# Substitutions in a nanobody against a NifU domain protein

The target was the NIF system FeS cluster assembly NifU N-terminal domain-containing protein from Fundidesulfovibrio, possibly a single domain of it.

Target sequence: MSTRVKDSFAQLIRPVDNFNAEGVHGCTTCKKAITLQLRIVDEKVEEAGGKAEGCFYSRQCLAALISMIKGMSIYDLYPMTNADLRPHLAVVKDDYDCDVFTIGALKLALRDYEKKMAA

Starting nanobody, numbered sequentially along the chain: QVQLVETGGGSVQAGDSLTLSCAASERLDSNYVLGWYRQVPGKEREPVAALTLLLDVTNYADSVEGRFTISRDNAKNTMYLRMSSLKPEDTAVYYCAAIRAGFGGRTKTYWGQGTQVTVSS

This is the structural model for those sequences.
Amino acid sequence: MSTRVKDSFAQLIRPVDNFNAEGVHGCTTCKKAITLQLRIVDEKVEEAGGKAEGCFYSRQCLAALISMIKGMSIYDLYPMTNADLRPHLAVVKDDYDCDVFTIGALKLALRDYEKKMAA
Amino acid sequence: QVQLVETGGGSVQAGDSLTLSCAASERLDSNYVLGWYRQVPGKEREPVAALTLLLDVTNYADSVEGRFTISRDNAKNTMYLRMSSLKPEDTAVYYCAAIRAGFGGRTKTYWGQGTQVTVSS
Repeated sequence: MSTRVKDSFAQLIRPVDNFNAEGVHGCTTCKKAITLQLRIVDEKVEEAGGKAEGCFYSRQCLAALISMIKGMSIYDLYPMTNADLRPHLAVVKDDYDCDVFTIGALKLALRDYEKKMAA
Repeated sequence: QVQLVETGGGSVQAGDSLTLSCAASERLDSNYVLGWYRQVPGKEREPVAALTLLLDVTNYADSVEGRFTISRDNAKNTMYLRMSSLKPEDTAVYYCAAIRAGFGGRTKTYWGQGTQVTVSS
């Protein structure tokens, strides 16, 4: 089950300067949490980043989401599910909760954004 | 509509190396995952290696990890499977696949015709 990861994940999975939306989902006490950070400008994702604790597949899931959503309207993000991520996780691996945790982090980030805009 | 053609199969001895090629009829964008599968008579086709074009991430089945390498050449619309330290257990028909991801988890998979790899002890 081992897979090599290029530095490309490090370029994608980074803290976002001046983020205005953050979501953390997963098990923080067992170090399997996904953190997504977004800078949303004019209702579009200008930058995305965060961190992924746990195994390579957690990093892969978060990296895939970041790559997919940059530049998207936030209204296109609400209907996303883990099914949108799963094809990009390659077919040779077993199912993992990382796709669910990653979409969960997205939903929580959007909720965080909404709370901040309503305040 | 995507056509895939495998080449490079053959008969080799245990311990040898062999490289399979898979030429695509058109350039494949980041919505695709490329893969190699293999099938032994009487068994289901099993995944061997995958390459995601969204992230350029490779994944391998445990049975081939460290011995096989998937790669691609975008200029030639071709992917490869370099197989080293071959074992008789690697004997199979090898298939390349291009899997296009769609919305809602829908996928479309294009398959090559297969190429036989036979490894003798």

All structures and binding outcomes here were computed rather than measured.

Mutant 1 had threonine in place of the binder's Asn31 (CDR1), which grazed target His88, and lysine in place of Ile99 (CDR3), which made no lasting contact. In our computational screen, the pair was predicted to leave binding about unchanged, so the starting design remained the running best. Thr31 had no stable partner, Lys99 only brushed target Pro87, and binder Asn59 lost target Val92. Both substituted positions seemed peripheral.

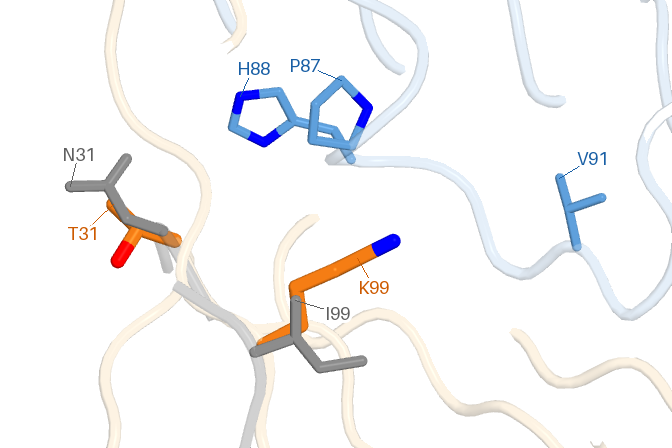
Thr31 and Lys99 near target Pro87, His88 and Val91, with old side chains gray, new ones orange and target residues blue. The close-ups each come from a single predicted structure, whose polar contacts are dashed; the description keeps to bonds found in a majority of the models.

Mutant 2 had tyrosine in place of Ser30 (CDR1), which brushed target His88, and serine in place of Leu55 (CDR2), which lay against the target's helical Phe9, Ala63 and Ala64. Basically, these substitutions pushed predicted binding sharply downward. The binder could not be placed reliably. Small, polar serine probably left that nonpolar patch uncovered, though Tyr30 may have contributed.

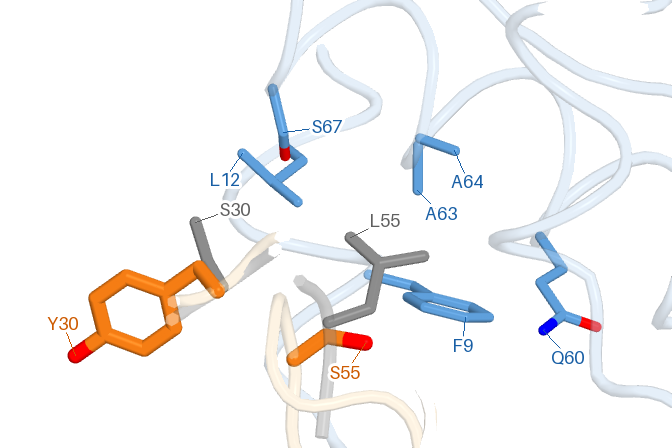
Ser55 from the Tyr30/Ser55 mutant, overlaid on the earlier pose near target Phe9, Ala63 and Ala64.

Mutant 3 changed CDR2, with glutamine in place of Leu54, which touched target Ala64, Ser67 and His88, and glutamate in place of Asn59, which touched target Ala90 and Val92. Against the target, this entry was predicted to be a large regression from the running best. Its position was uncertain. Either an amide or a charge on these largely nonpolar contacts could have been costly.

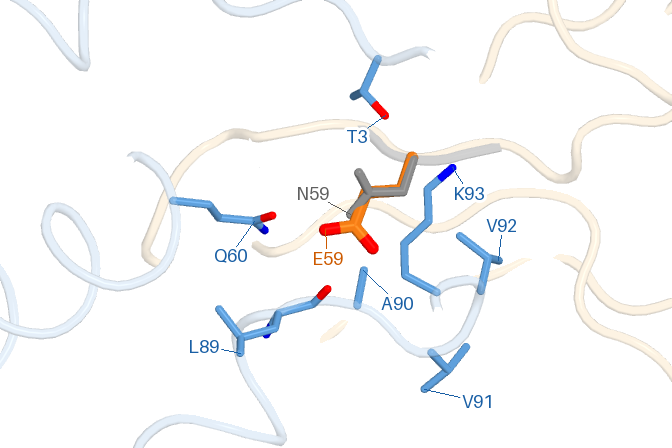
Glu59 overlaid on the earlier pose near target Ala90, Val92 and Lys93.

Mutant 4 had methionine in place of Val33 (CDR1), which grazed target Pro87 and His88, and threonine in place of Leu54, the neighbor of target Ala64, Ser67 and His88. In this model, the pair appeared to leave the binder much worse at binding. No dependable arrangement emerged. Threonine may have been too short and polar, or methionine too long.

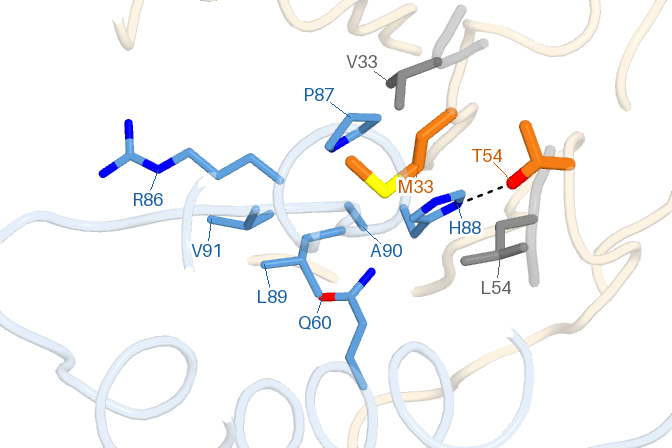
Thr54 and Met33 near target Gln60, Pro87 and His88.

Mutant 5 had phenylalanine in place of Leu55, which covered target Phe9, Ala63 and Ala64, and valine in place of Thr107 (CDR3), which rested on target Pro87. With these substitutions, the binder was predicted to rank far below the running best. Its placement was unresolved. Valine resembles threonine in shape, so crowding by the rigid ring was the likelier, though unproven, cause.

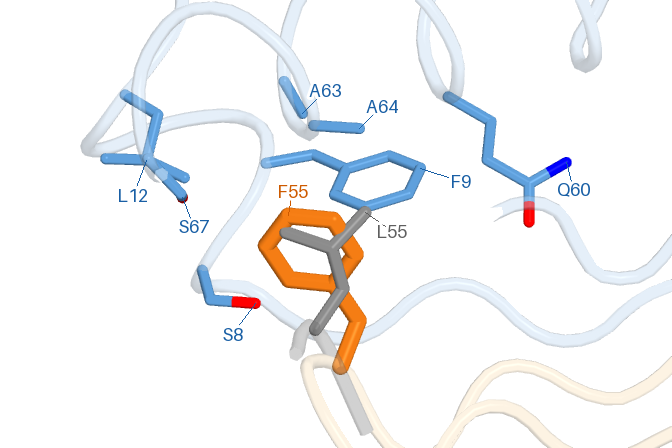
Phe55 near target Phe9, Leu12, Ala63 and Ala64.

Mutant 6 had tyrosine in place of Leu54, beside target Ala64, Ser67 and His88, and asparagine in place of Gly105 (CDR3), which skimmed target Ala83 and Asp84. Our screen predicted that the pair would greatly weaken binding. It gave no trustworthy complex. Tyrosine may have overfilled the space between the target's helices, although the effect of Asn105 could not be separated.

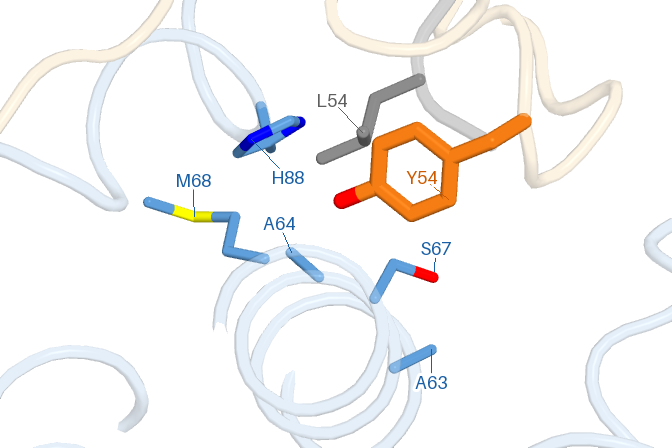
Tyr54 near target Ala64, Ser67, Met68 and His88.

Mutant 7 had lysine in place of Asn59, which met target Ala90 and Val92, and aspartate in place of Gly104 (CDR3), whose backbone hydrogen-bonded to target Asp84. Basically, the pair moved predicted binding downward. The binder's orientation was uncertain. Like charges offered a possible explanation, since Asp104 would lie near target Asp84 and Lys59 near target Lys93.

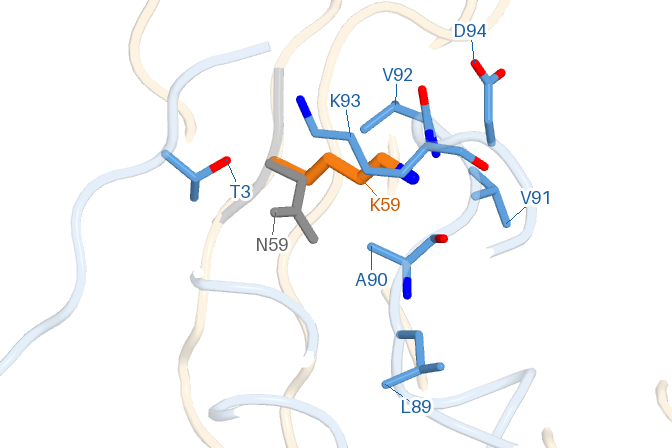
Lys59 overlaid on the earlier pose near target Ala90, Val92 and Lys93.

Mutant 8 had leucine in place of Val57 (CDR2), which leaned on target Phe9 and Phe56, and glutamate in place of Asn59, next to target Ala90 and Val92. This entry was a large predicted regression from the running best and had no reliable placement. Glu59 had now appeared in two poor mutants, suggesting that charge was unwelcome there, though it was never tested alone.

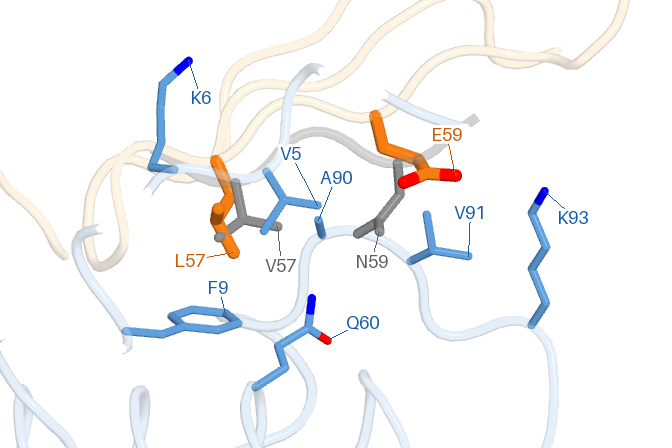
Glu59 and Leu57 near target Phe9, Gln60, Ala90 and Lys93.

Mutant 9 had isoleucine in place of Val57, against target Phe9 and Phe56, and serine in place of Thr107, against target Pro87. In this model, the binder appeared much worse at binding and found no convincing position. Position 57 may have lacked room for an extra carbon, or Pro87 may have needed threonine's methyl group, but the contacts did not settle this.

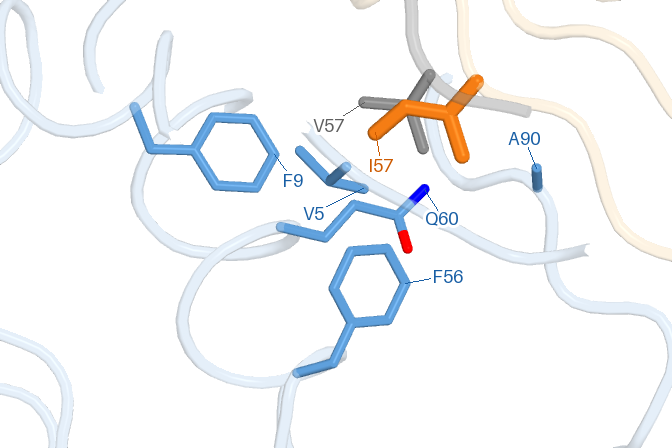
Ile57 near target Val5, Phe9 and Phe56.

Mutant 10 had only proline in place of Leu55, which touched target Phe9, Ala63 and Ala64. With proline, the binder was predicted to rank far below the running best, and its placement was unreliable. Proline has less reach than leucine and restricts the backbone, so it probably lost nonpolar contact, distorted CDR2, or both.

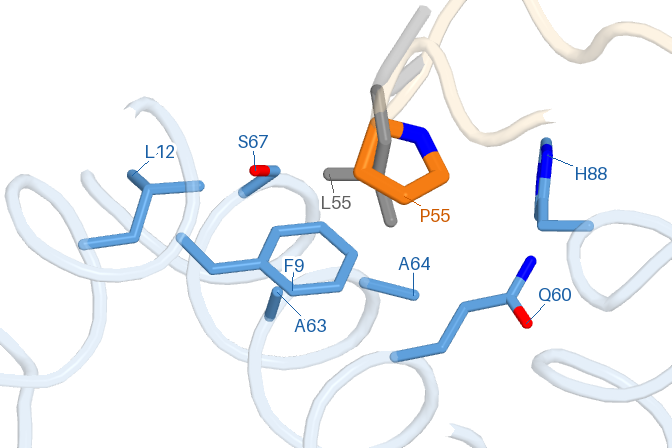
Pro55 overlaid on the earlier pose near target Phe9, Ala63 and Ala64.

Mutant 11 had isoleucine in place of Leu54, which contacted target Ala64, Ser67 and His88, and tryptophan in place of Gly105, which skimmed target Ala83 and Asp84. Our screen predicted essentially unchanged binding, and the starting design stayed the running best. Ile54 traded Ala64 for Met68, while Trp105 merely grazed Asp84. Binder Thr52 and Asn59 left target Ala90 and Val92, hydrogen-bonding instead to the His88 backbone and Gln60, respectively. A leucine-sized aliphatic side chain apparently sufficed at 54.

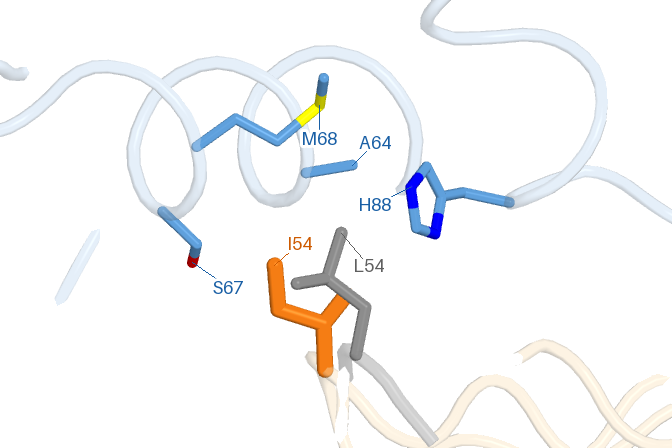
Ile54 near target Ala64, Ser67, Met68 and His88.

Mutant 12 had isoleucine in place of Val33, which grazed target Pro87 and His88, and asparagine in place of Thr52 (CDR2), which rested on target Ala90. Basically, the pair pushed predicted binding upward, and this became the running best. Ile33 sat firmly against Pro87 and His88, while Asn52 lightly touched Gln60 and His88. Binder Asn59 left Ala90 and Val92, hydrogen-bonded to Gln60 and joined framework Pro47 against target Val91, while Leu54 lost Ala64. Isoleucine's extra carbon may have filled a gap, but neither substitution was tested alone.

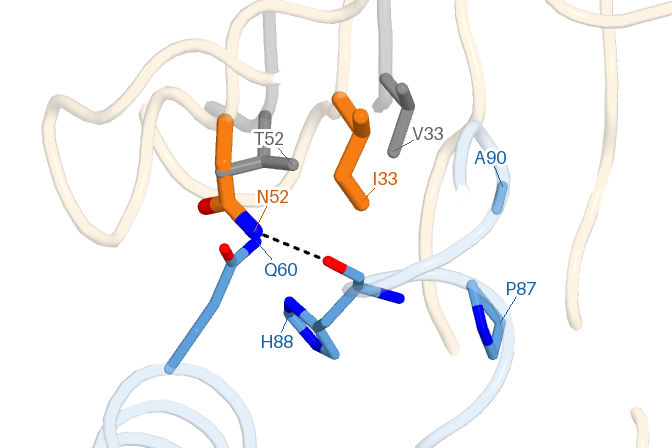
Ile33 and Asn52 near target Gln60, Pro87, His88 and Ala90.

Mutant 13 changed CDR3, with leucine in place of Gly102, which brushed target Asp84, and alanine in place of Gly104, whose backbone bonded to that residue. This entry was predicted to be a large regression from the running best, with no well-defined complex. The loop may have needed glycine at 102, or stiffened at 104 without gaining compensating contacts.

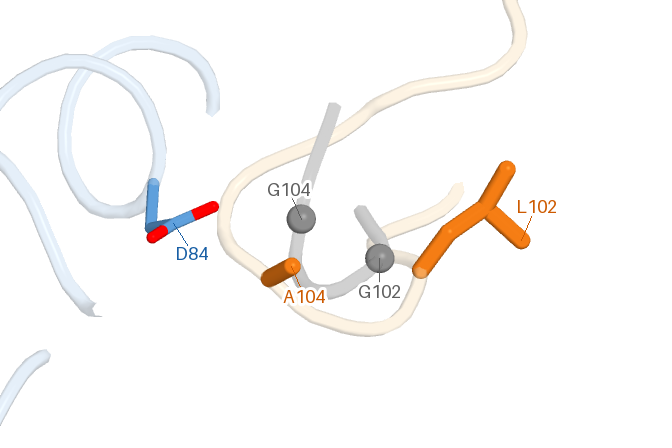
Ala104 and Leu102 overlaid on the earlier pose near target Asp84.

Mutant 14 had only isoleucine in place of Leu55, which by now touched target Phe9, Gln60, Ala63 and Ala64. In this model, isoleucine appeared to make the binder better at binding, and it was carried forward. Ile55 exchanged Phe9 for Leu12 and kept the other partners, while framework Glu65 gained contact with target Ser2. Since the two isomers match in size, branching nearer the backbone probably fitted these helices better.

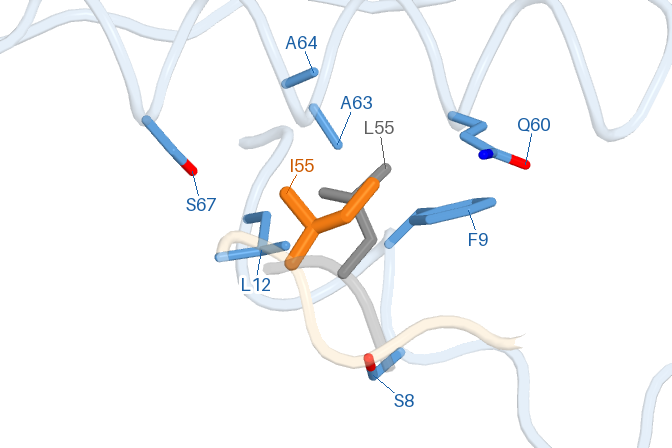
Ile55 near target Phe9, Leu12, Gln60, Ala63 and Ala64.

Mutant 15 had glutamate in place of Asp56 (CDR2), which lacked a lasting contact, and asparagine in place of Phe103 (CDR3), which lay on target Met68, Met72 and Met80. With this pair, the binder was predicted to rank far below the running best. The Glu56 backbone hydrogen-bonded to target Ser8, but Asn103 held nothing consistently. Among other shifts, binder Ile33 lost target Pro87 and Asn59 lost Val91. Uncovering the hydrophobic methionines probably outweighed the new bond.

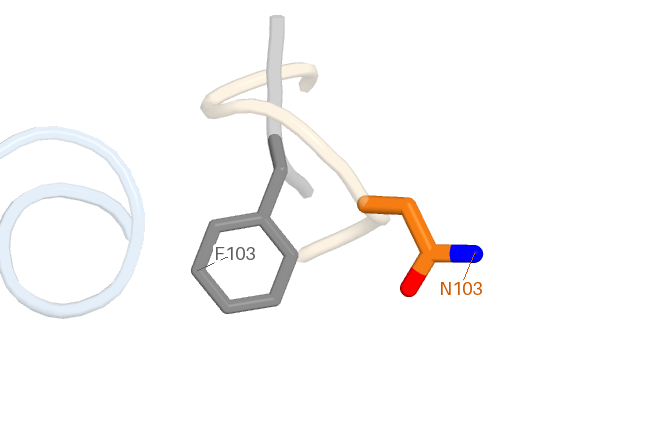
Asn103 with the old binder overlaid on the new pose, and no target residue close enough to draw.

Mutant 16 had lysine in place of Leu54, then touching target Ser67 and His88, and glutamine in place of Ile55, against target Leu12, Gln60, Ala63 and Ala64. Our screen predicted much weaker binding and could not position the binder reliably. Burying a charge and an amide where aliphatic side chains had been would likely cost favorable contacts with water.

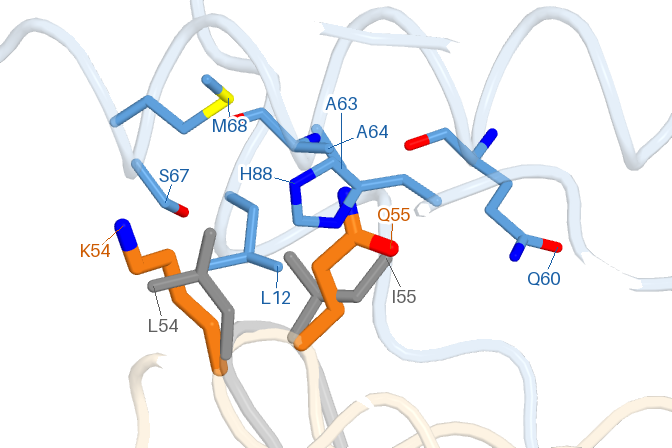
Gln55 and Lys54 overlaid on the earlier pose near target Leu12, Ala64, Ser67 and His88.

Mutant 17 had only asparagine in place of Phe103, the partner of target Met68, Met72 and Met80. Basically, this drove predicted binding steeply downward, leaving the placement uncertain. Asn103 was therefore enough to cause a large loss without Glu56, presumably because a small amide covered the methionines poorly.

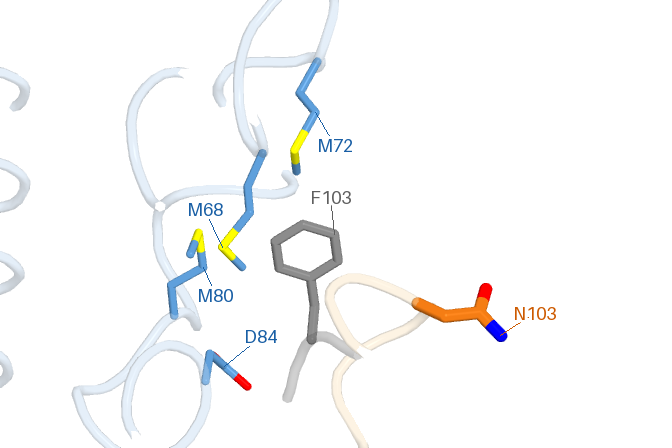
Asn103 overlaid on the earlier pose near target Met68, Met72 and Met80.

Mutant 18 had isoleucine in place of Phe103, on the same methionines, and histidine in place of Gly104, with its backbone bond to target Asp84. This entry was a predicted improvement and became the running best. Ile103 touched Met72, Met80 and Asp84, giving up Met68. His104 kept the Asp84 bond, lay against target Asp76, Pro79 and Met80, and hydrogen-bonded to the Asp76 backbone, while binder Gly105 lost a backbone bond to Asp84. Histidine plausibly reached surface that alanine or aspartate could not use, though the credit belonged to the pair.

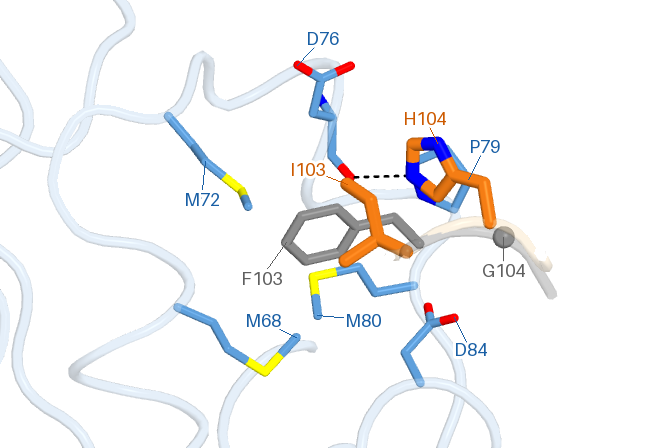
Ile103 and His104 near target Met72, Asp76, Pro79, Met80 and Asp84.

Mutant 19 had only asparagine in place of Ile55, which met target Leu12, Gln60, Ala63 and Ala64. In this model, the binder appeared much worse at binding and had no dependable position. Asparagine is not much smaller than isoleucine, so its polarity was the likely problem.

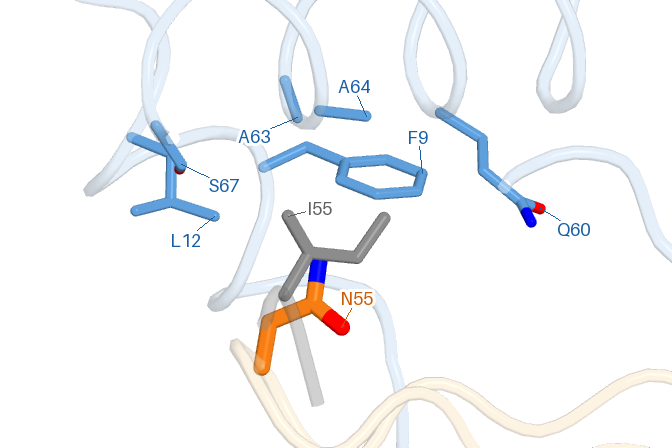
Asn55 overlaid on the earlier pose near target Leu12, Gln60, Ala63 and Ala64.

The best design overall was mutant 18, carrying Ile33, Asn52, Ile55, Ile103 and His104. It was predicted to bind far better than the starting nanobody, and its interface was modelled with confidence.

Final sequence: QVQLVETGGGSVQAGDSLTLSCAASERLDSNYILGWYRQVPGKEREPVAALNLLIDVTNYADSVEGRFTISRDNAKNTMYLRMSSLKPEDTAVYYCAAIRAGIHGRTKTYWGQGTQVTVSS

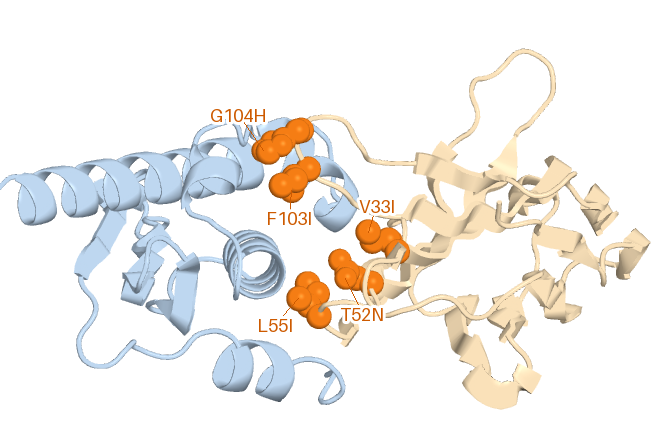
The final complex, with the target pale blue, the binder pale orange and the side chains that differ from the start as orange spheres.

For this target, the predictions favored medium-sized aliphatic side chains at the tip of CDR2. Binder position 55 did best with isoleucine against target Leu12, Gln60, Ala63 and Ala64, and position 54 accepted leucine or isoleucine beside Ser67 and His88. In CDR3, they favored a hydrophobic residue at 103 on the target's methionines, with Ile103 and His104 together extending contact to Asp76 and Pro79. They also favored pairing Ile33, on target Pro87, with Asn52, which ultimately hydrogen-bonded to His88. The best design retained Val57 against target Phe9 and Phe56, Asn59 bonded to Gln60, and Thr107 on Pro87, while framework Pro47 touched Val91 and Asp62 formed a salt bridge with Lys93.

The clearest substitutions to avoid, each predicted to be harmful alone, were proline or asparagine at 55 and asparagine at 103. On the weaker evidence of paired substitutions, the predictions also disfavored polar or aromatic residues at 54 and 55, larger residues at 57, charge at 59, replacing Thr107, and alanine or aspartate at 104.